# Substitutions in a nanobody against a PUA-like domain protein

The target is a predicted RNA-binding protein from Acidobacteriota that contains a PUA-like domain.

Target sequence: MPYLLKSEPDKYSYDDLLRDGETTWDGIKNNQALIYLRNMKKGEKLVIYHSNVGKAAIGTASVVSNGTDPDDPKTPIVRIKPGKRLKREKTLDDLRNSPLFTDSLLFRQFRLSVVPITDEQYDWLVHG

Starting nanobody, numbered sequentially along the chain: QVQLAESGGGLVQAGGSLRLSCAASGRTSELHEMGWFRQAPGKERDFVAGILMRSGYTYYADSVKGRFTITRDNYKNTLYLQMDSLKPEDTAVYYCKGRQGTIQDPYRGNVWGQGTLVTVSS

Folding the sequences together gives this model.
């Protein structure tokens, strides 16, 4: 099951991810987001979405590993690597006009930074 | 400011061992995570091993599990990578990396060392 990851570009942009090559996706404290992070599998498909400024899906990523520190079992150690920048960014307005995103959790819970998406939604973000 | 300096690279036979060191100086208390990356000629930089500074929890790329061990000496502010059972495919420039804060903090860039070359001969 693919996921959309929100990141504020002022803090951690897709360009920062490309520069780093691989990173731990950390600092998440929201309990529902932590549940989604714990459920991620190695190889899981990801889309990086810039929130706050320049609101748009920007590029792909994938899950490299998902580990558990016994001293902090609620907070998974999820490592991700970048894929490719989308040929066309999909703006928030583009998503609002897509019937694939009707009633999406992305719109219903704007503060949720880890959002499960369908395979159809993922495909449209990458190829549409 | 944090500065990282690697040492311990060299030429070694397949099956042999090396220990890399990464000396950290400056504001090292702000490091959230440290690790090792490597880059073979013509390839992208790959993750090797990492350690959470607060808990000491360690994790490894699948390709090095059971052969490499990451450790830290808190008194010397030095990170180590013990590399055993070396293979020719481990040949690369090895970089020490430090990260201040999480992705929820304003990005300050990763701190990288200069790299140290490891060559594993068959």
């Amino acid at each position: 099951m693919p996921y959309l990851l929100k990141s504020e570009p002022d803090k951690y942009s897709y360009d920062d991810l490309l520069r780093d090559g691989e990173t731990t996706w950390d600092g998440i404290k929201n309990n529902q987001a932590l549940i989604y992070l714990r459920n991620m599998k190695k190889g899981e498909k990801l889309v990086i979405y810039h929130s706050n400024v320049g609101k748009a899906a920007i590029g792909t990523a994938s899950v490299v590993s998902n580990g558990t520190d016994p001293d902090d079992p609620k907070t998974p150690i999820v490592r991700i690597k970048p894929g490719k920048r989308l040929k066309r960014e999909k703006t928030l307005d583009d998503l609002r006009n897509s019937p694939l995103f009707t009633d999406s959790l992305l719109f219903r819970q704007f503060r949720l930074s880890v959002v499960p998406i369908t395979d159809e939604q993922y495909d449209w973000l990458v190829h549409g | 400011q944090v500065q990282l300096a690697e040492s311990g690279g060299g030429l070694v036979q397949a099956g042999g061992s090396l220990r890399l060191s990464c000396a950290a100086s400056g504001r090292t208390s702000e490091l959230h995570e440290m690790g090792w990356f490597r880059q073979a000629p013509g390839k992208e930089r790959d993750f090797v091993a990492g350690i959470l500074m607060r808990s000491g929890y360690t994790y490894y790329a699948d390709s090095v599990k059971g052969r490499f061990t990451i450790t830290r000496d808190n008194y010397k502010n030095t990170l180590y990578l013990q590399m055993d059972s070396l293979k020719p495919e481990d040949t690369a420039v090895y970089y020490c990396k430090g990260r201040q804060g999480t992705i929820q903090d304003p990005y300050r860039g990763n701190v990288w060392g200069q790299g140290t070359l490891v060559t594993v001969s068959s």

All structures and outcomes described here are computed predictions, and none has been tested experimentally.

## Variant 1: Q104P and Y107N

Each variant is compared with its parent, the best design so far, which at this point is the starting nanobody. Both substitutions lie in CDR3, where Q104 packs against target G27 and Y107 has no persistent contact. The variant is a much poorer predicted binder, and no reliable pose is obtained. Proline restricts the backbone and may distort the loop, although the pair does not separate its effect from that of N107.

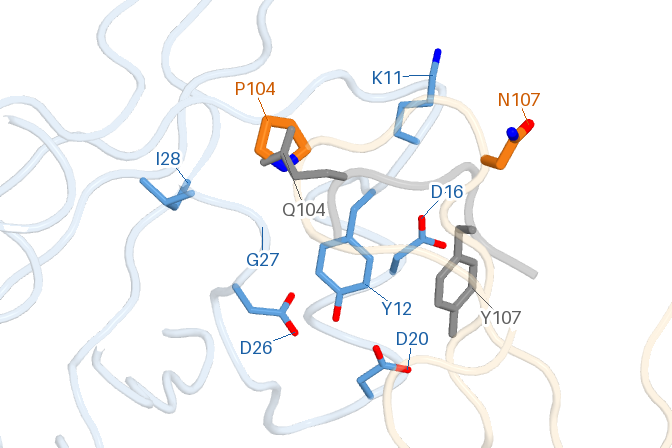
Q104P and Y107N near target K11, D20 and D26–I28, with old side chains in gray, new ones in orange and target residues in blue. In every panel, a dashed line is a polar contact in that particular model; only those that persist from model to model count as bonds in the text.

## Variant 2: T102S and Y107N

Y107N is now combined with T102S, at a CDR3 threonine that rests on target loop residues D26 and G27. The pair is predicted to weaken binding. S102 touches only D26, and N107 finds no lasting partner. Loss of the threonine methyl group may loosen the fit, but either substitution could be responsible.

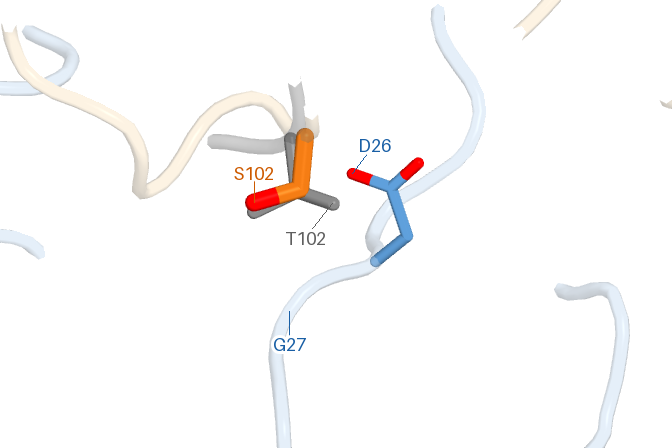
T102S beside target D26 and G27.

## Variant 3: Q104L

Leucine replaces the CDR3 glutamine that lies against target G27. The calculation disfavors the change. L104 keeps that contact and also reaches target I28, so the contacts do not account for the result.

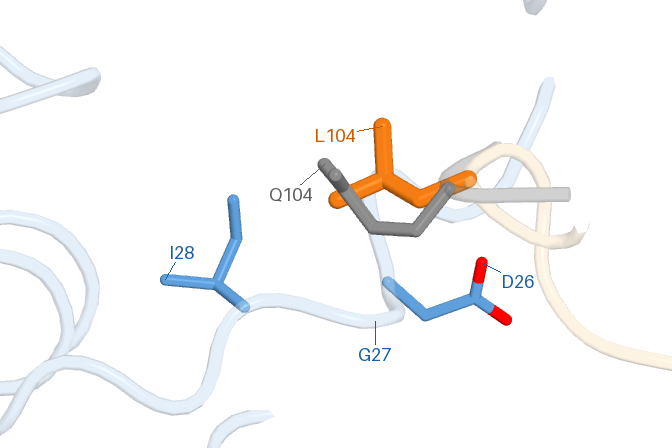
Q104L with target D26, G27 and I28.

## Variant 4: S55G and R99H

In the parent, S55 of CDR2 hydrogen-bonds to target D69, and R99 of CDR3 forms a salt bridge with target D26. Replacing both gives a large predicted loss, and the nanobody cannot be placed with confidence. Glycine has no hydroxyl, and histidine is shorter than arginine and mostly uncharged, so two interactions with target aspartates are probably removed at once.

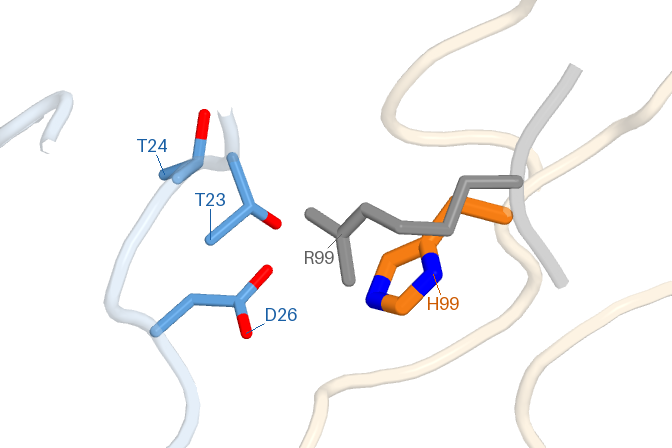
R99H near target T23, T24 and D26.

## Variant 5: Y57R and Y107G

Y57 of CDR2 hydrogen-bonds to the backbone of target T68 and packs against T68, D69, P70 and I77, whereas Y107 of CDR3 has no regular partner. This combination is predicted to be deleterious. R57 only grazes T68 and I77, and G107 makes no stable contact. Binder S55 loses its hydrogen bond to D69, while Q104 gains contact with target I28. A flexible, charged side chain seems a poor replacement for the flat ring.

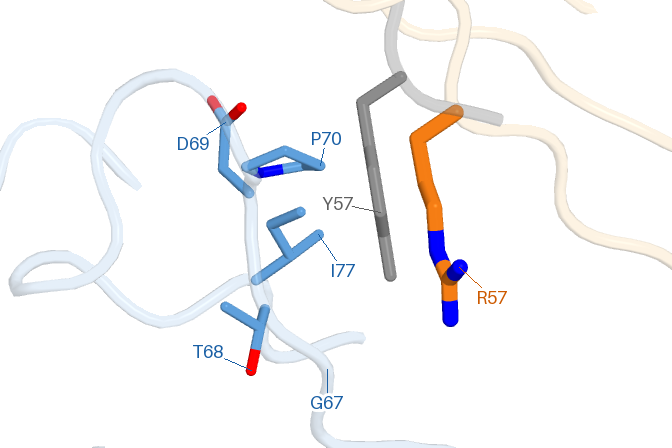
Y57R against target G67–P70 and I77.

## Variant 6: Y57F and I103V

Y57F removes the hydroxyl from the tyrosine that covers target T68–P70 and I77. I103V shortens a CDR3 residue that packs on target Y12 and W25 and hydrogen-bonds through its backbone to D26. The result is a poorer predicted binder.

F57 retains the packing but lacks the hydrogen bond to T68. V103 keeps the isoleucine's contacts and adds packing on D26, and binder Q104 reaches I28. The missing hydrogen bond is a plausible cause, though the smaller valine may also contribute.

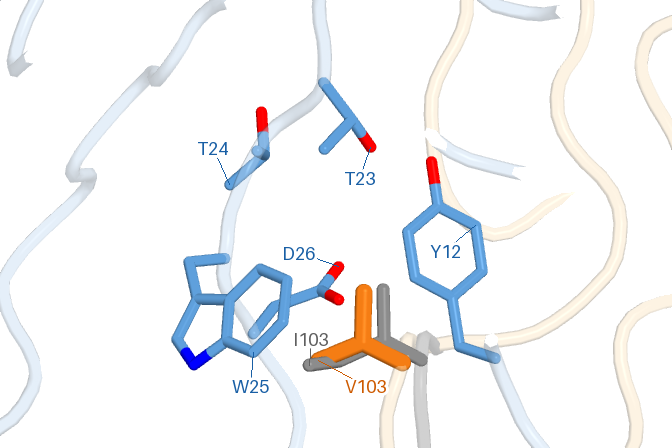
I103V among target Y12 and T23–D26.

## Variant 7: Q104P

Here the glutamine next to target G27 becomes proline with no accompanying change. Binding is predicted to weaken sharply, again without a dependable pose. Q104P is therefore sufficient to reproduce the outcome of variant 1, probably because CDR3 cannot accommodate a rigid residue directly after I103.

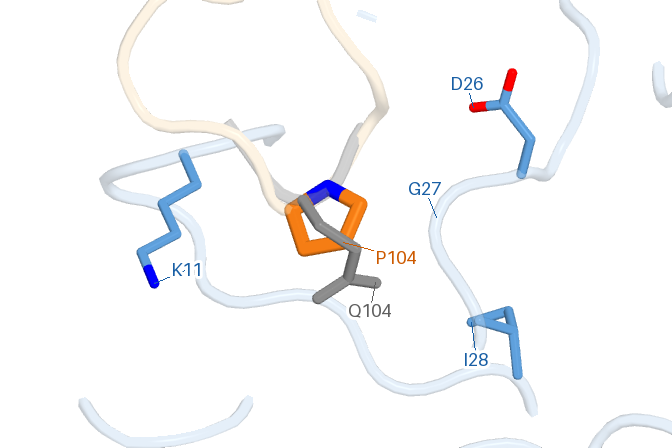
Q104P near target K11 and D26–I28.

## Variant 8: Y57T

Threonine replaces the CDR2 tyrosine that spans target T68–P70 and I77. The substitution is strongly disfavored by the calculation. T57 touches only I77, and the hydrogen bond to T68 is gone. Threonine has a hydroxyl but appears too short to reach the target loop.

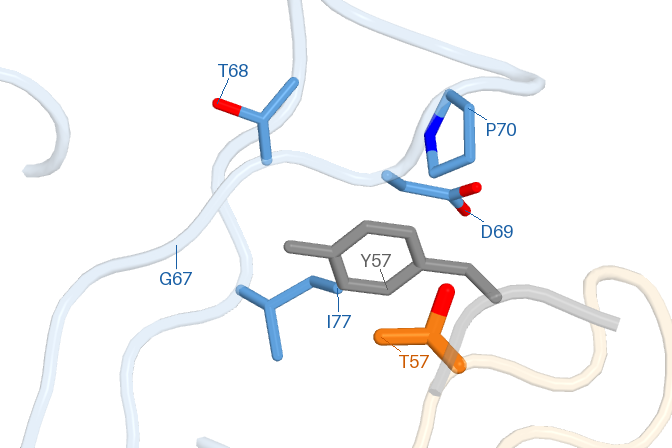
Y57T facing target G67–P70 and I77.

## Variant 9: T102V

T102V exchanges a hydroxyl for a methyl group at the CDR3 residue that packs on target D26 and G27. The outcome is a predicted loss. V102 preserves both contacts, while in CDR2, Y59 gains a hydrogen bond to target R79 and Y57 loses its bond to T68. The position may prefer a polar group beside D26, but the local contacts offer no clear explanation.

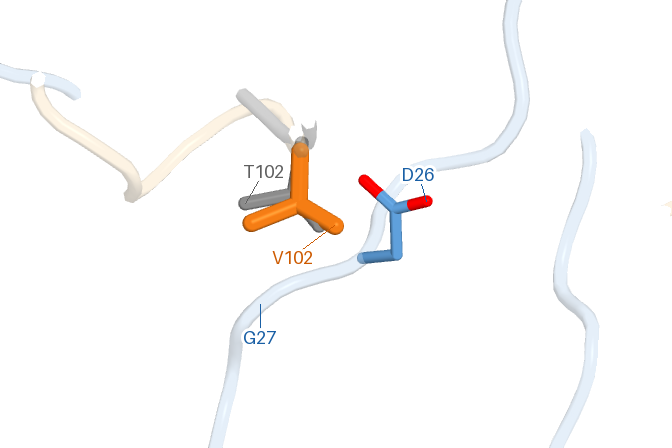
T102V next to target D26 and G27.

## Variant 10: Y57T and Y107G

Y57T, at the tyrosine covering target T68–P70 and I77, is paired with Y107G, at the CDR3 tyrosine that lacks a persistent contact. The variant is a better predicted binder and becomes the parent, carrying both substitutions forward.

T57 again touches only I77, and G107 has no stable partner. Binder L52 gains packing on target D69 and Q104 on I28, while binder E33 comes close to the like-charged D26. Because variant 8 differs only at position 107, the predicted gain can be assigned to Y107G. Its effect is presumably indirect, perhaps letting CDR3 adopt a conformation that suits the target.

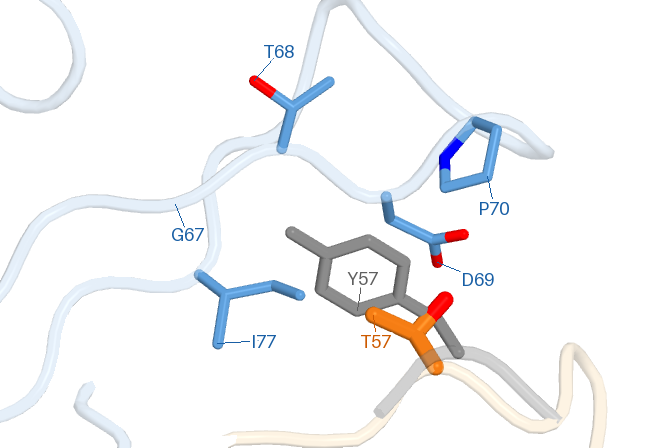
Y57T with target G67–P70 and I77.

## Variant 11: P106G

In the new parent, P106 of CDR3 packs against target K11. Changing it to glycine is predicted to be strongly deleterious. G106 hardly contacts K11, and three other interactions disappear: binder E33 with target T24, and binder L52 and S55 with D69. Framework residue F37 gains packing on target D20. The proline may both supply a contact surface and brace the loop, which consecutive glycines could leave too mobile.

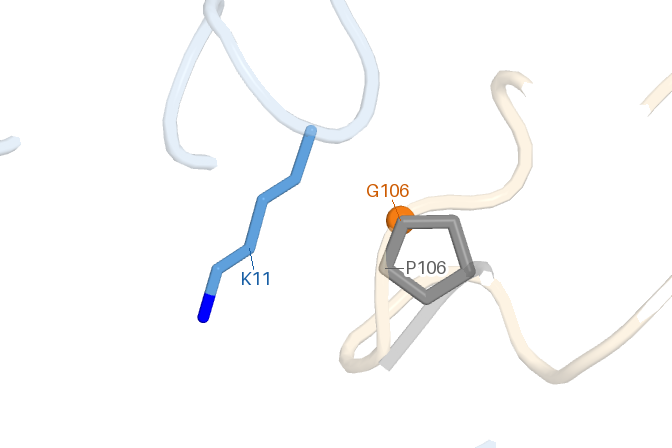
P106G beside target K11.

## Variant 12: S55D

S55 of CDR2 hydrogen-bonds to target D69 and, in this parent, also packs on D71. Aspartate at this position makes a far poorer predicted binder. D55 holds no consistent contact, and binder L52 loses its packing on D69. Repulsion is the likely reason, since a neutral hydrogen-bond donor gives way to a negative charge beside two target aspartates.

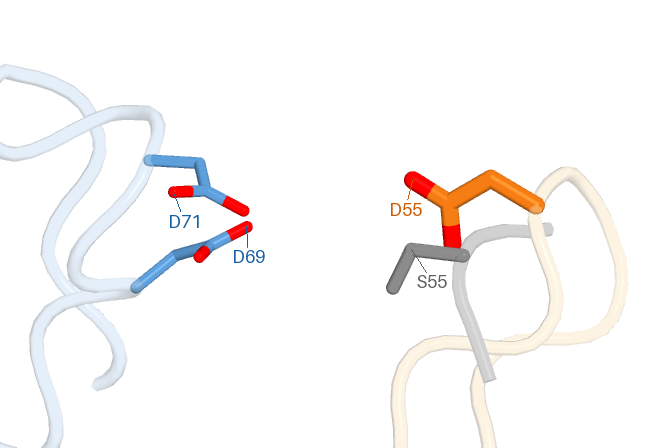
S55D near target D69 and D71.

## Variant 13: T57Y

T57, which touches only target I77, reverts to tyrosine while G107 is retained. The reversion is predicted to strengthen binding, and this variant becomes the parent. Y57 recovers its hydrogen bond to the T68 backbone and its packing across T68, D69 and P70, although binder L52 no longer touches D69. Tyrosine is thus favored over threonine with either Y107 or G107, which suggests that Y107G had outweighed a cost at position 57.

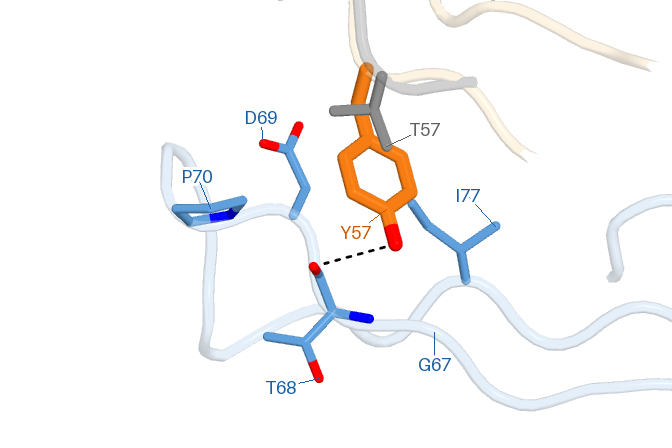
T57Y against target G67–P70 and I77.

## Variant 14: Y59E

Y59 of CDR2 lies on I77 and R79 of a target strand. Its replacement by glutamate is disfavored by the calculation. E59 still packs on R79 but forms no salt bridge with it and loses I77. The aromatic ring apparently suits this surface better, even though glutamate is opposite in charge to the arginine.

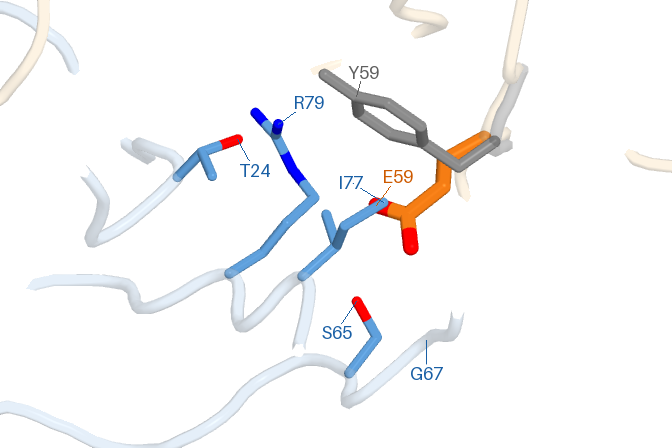
Y59E with target T24, S65, G67, I77 and R79.

## Variant 15: S55G and Y57D

Both substitutions fall in CDR2, where S55 contacts target D69 and D71, and Y57 spans T68–P70 and I77. Together they produce a large predicted loss.

G55 only brushes D71, and D57 packs on P70 alone. Binder R54 gains a salt bridge with D69, but H32 loses a hydrogen bond to target D26 and F47 its packing on R79. Removing the serine hydroxyl and the tyrosine ring while adding negative charge near an acidic loop probably explains the result, although the individual shares are unknown.

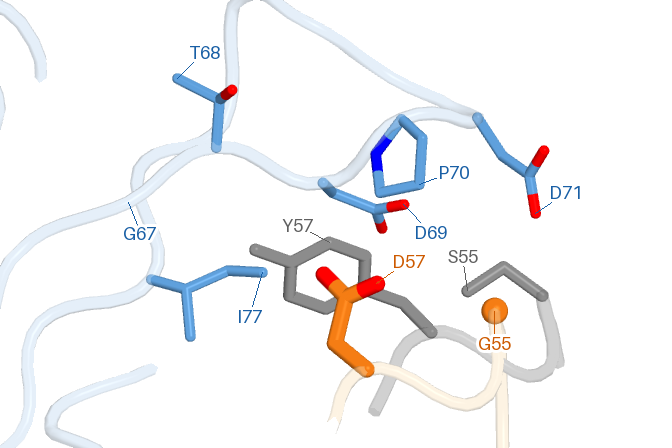
S55G and Y57D along target G67–D71 and I77.

## Variant 16: R99L and T102I

In CDR3, R99 forms a salt bridge with target D26, and T102 packs on D26 and G27. Making both residues hydrophobic is predicted to weaken binding severely, and no trustworthy pose emerges. Neither leucine nor isoleucine can pair with a carboxylate, so D26 may be left without suitable partners. The two effects are not separated.

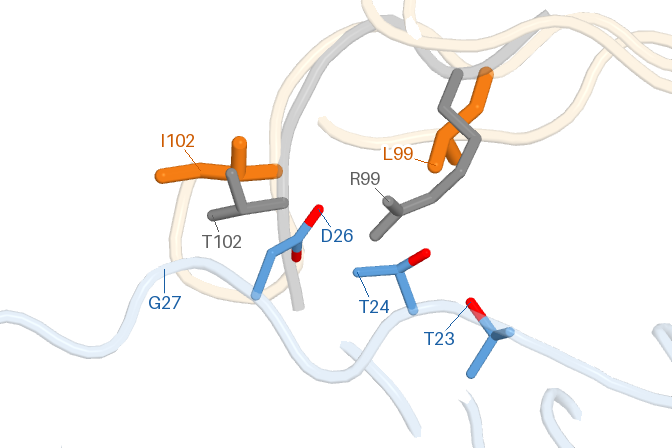
R99L and T102I near target T23, T24, D26 and G27.

## Final design

The best design overall is variant 13, which differs from the starting nanobody only by Y107G. It is a better predicted binder than the start, and its interface is modelled with confidence.

Final sequence: QVQLAESGGGLVQAGGSLRLSCAASGRTSELHEMGWFRQAPGKERDFVAGILMRSGYTYYADSVKGRFTITRDNYKNTLYLQMDSLKPEDTAVYYCKGRQGTIQDPGRGNVWGQGTLVTVSS

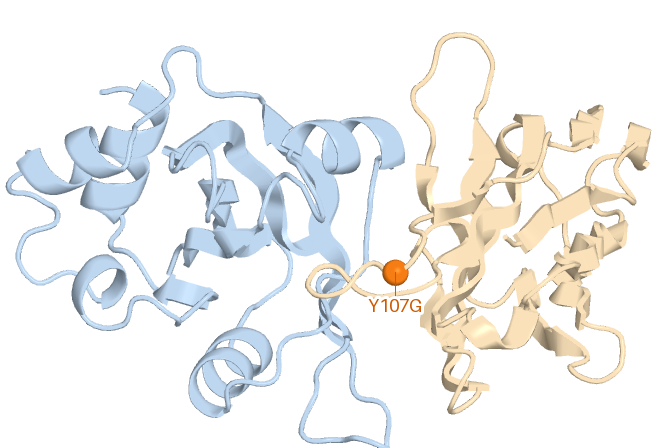
The final complex, with the target in pale blue, the nanobody in pale orange and the substituted position as orange spheres.

## What the predictions favor against this target

In CDR2, the predictions favor a small, neutral hydrogen-bond donor at 55 for the acidic D69–D71 loop of the target. They also favor tyrosine at 57 to cover T68–P70 and I77, and an aromatic ring at 59 over I77 and R79.

In CDR3, the preferred design keeps positively charged R99 and small, polar T102 at target D26, and hydrophobic I103 against Y12 and W25. Q104 packs on G27 and I28, and its backbone hydrogen-bonds to K11, which P106 also touches. Glycine is favored over tyrosine at 107, despite having no stable contact.

The modelled interface also includes interactions at positions that were not varied. Binder H32 hydrogen-bonds to target D26, E33 pairs with T24 and R79, D62 with K42, and K97 and N110 with D20, while F47 packs on E22 and R79, and L52 on I77.

The calculations argue against acidic residues at 55 or 59, threonine at 57, valine at 102, proline or leucine at 104, and glycine at 106. Both variants that replace R99 are also strongly disfavored, though each carries a second substitution.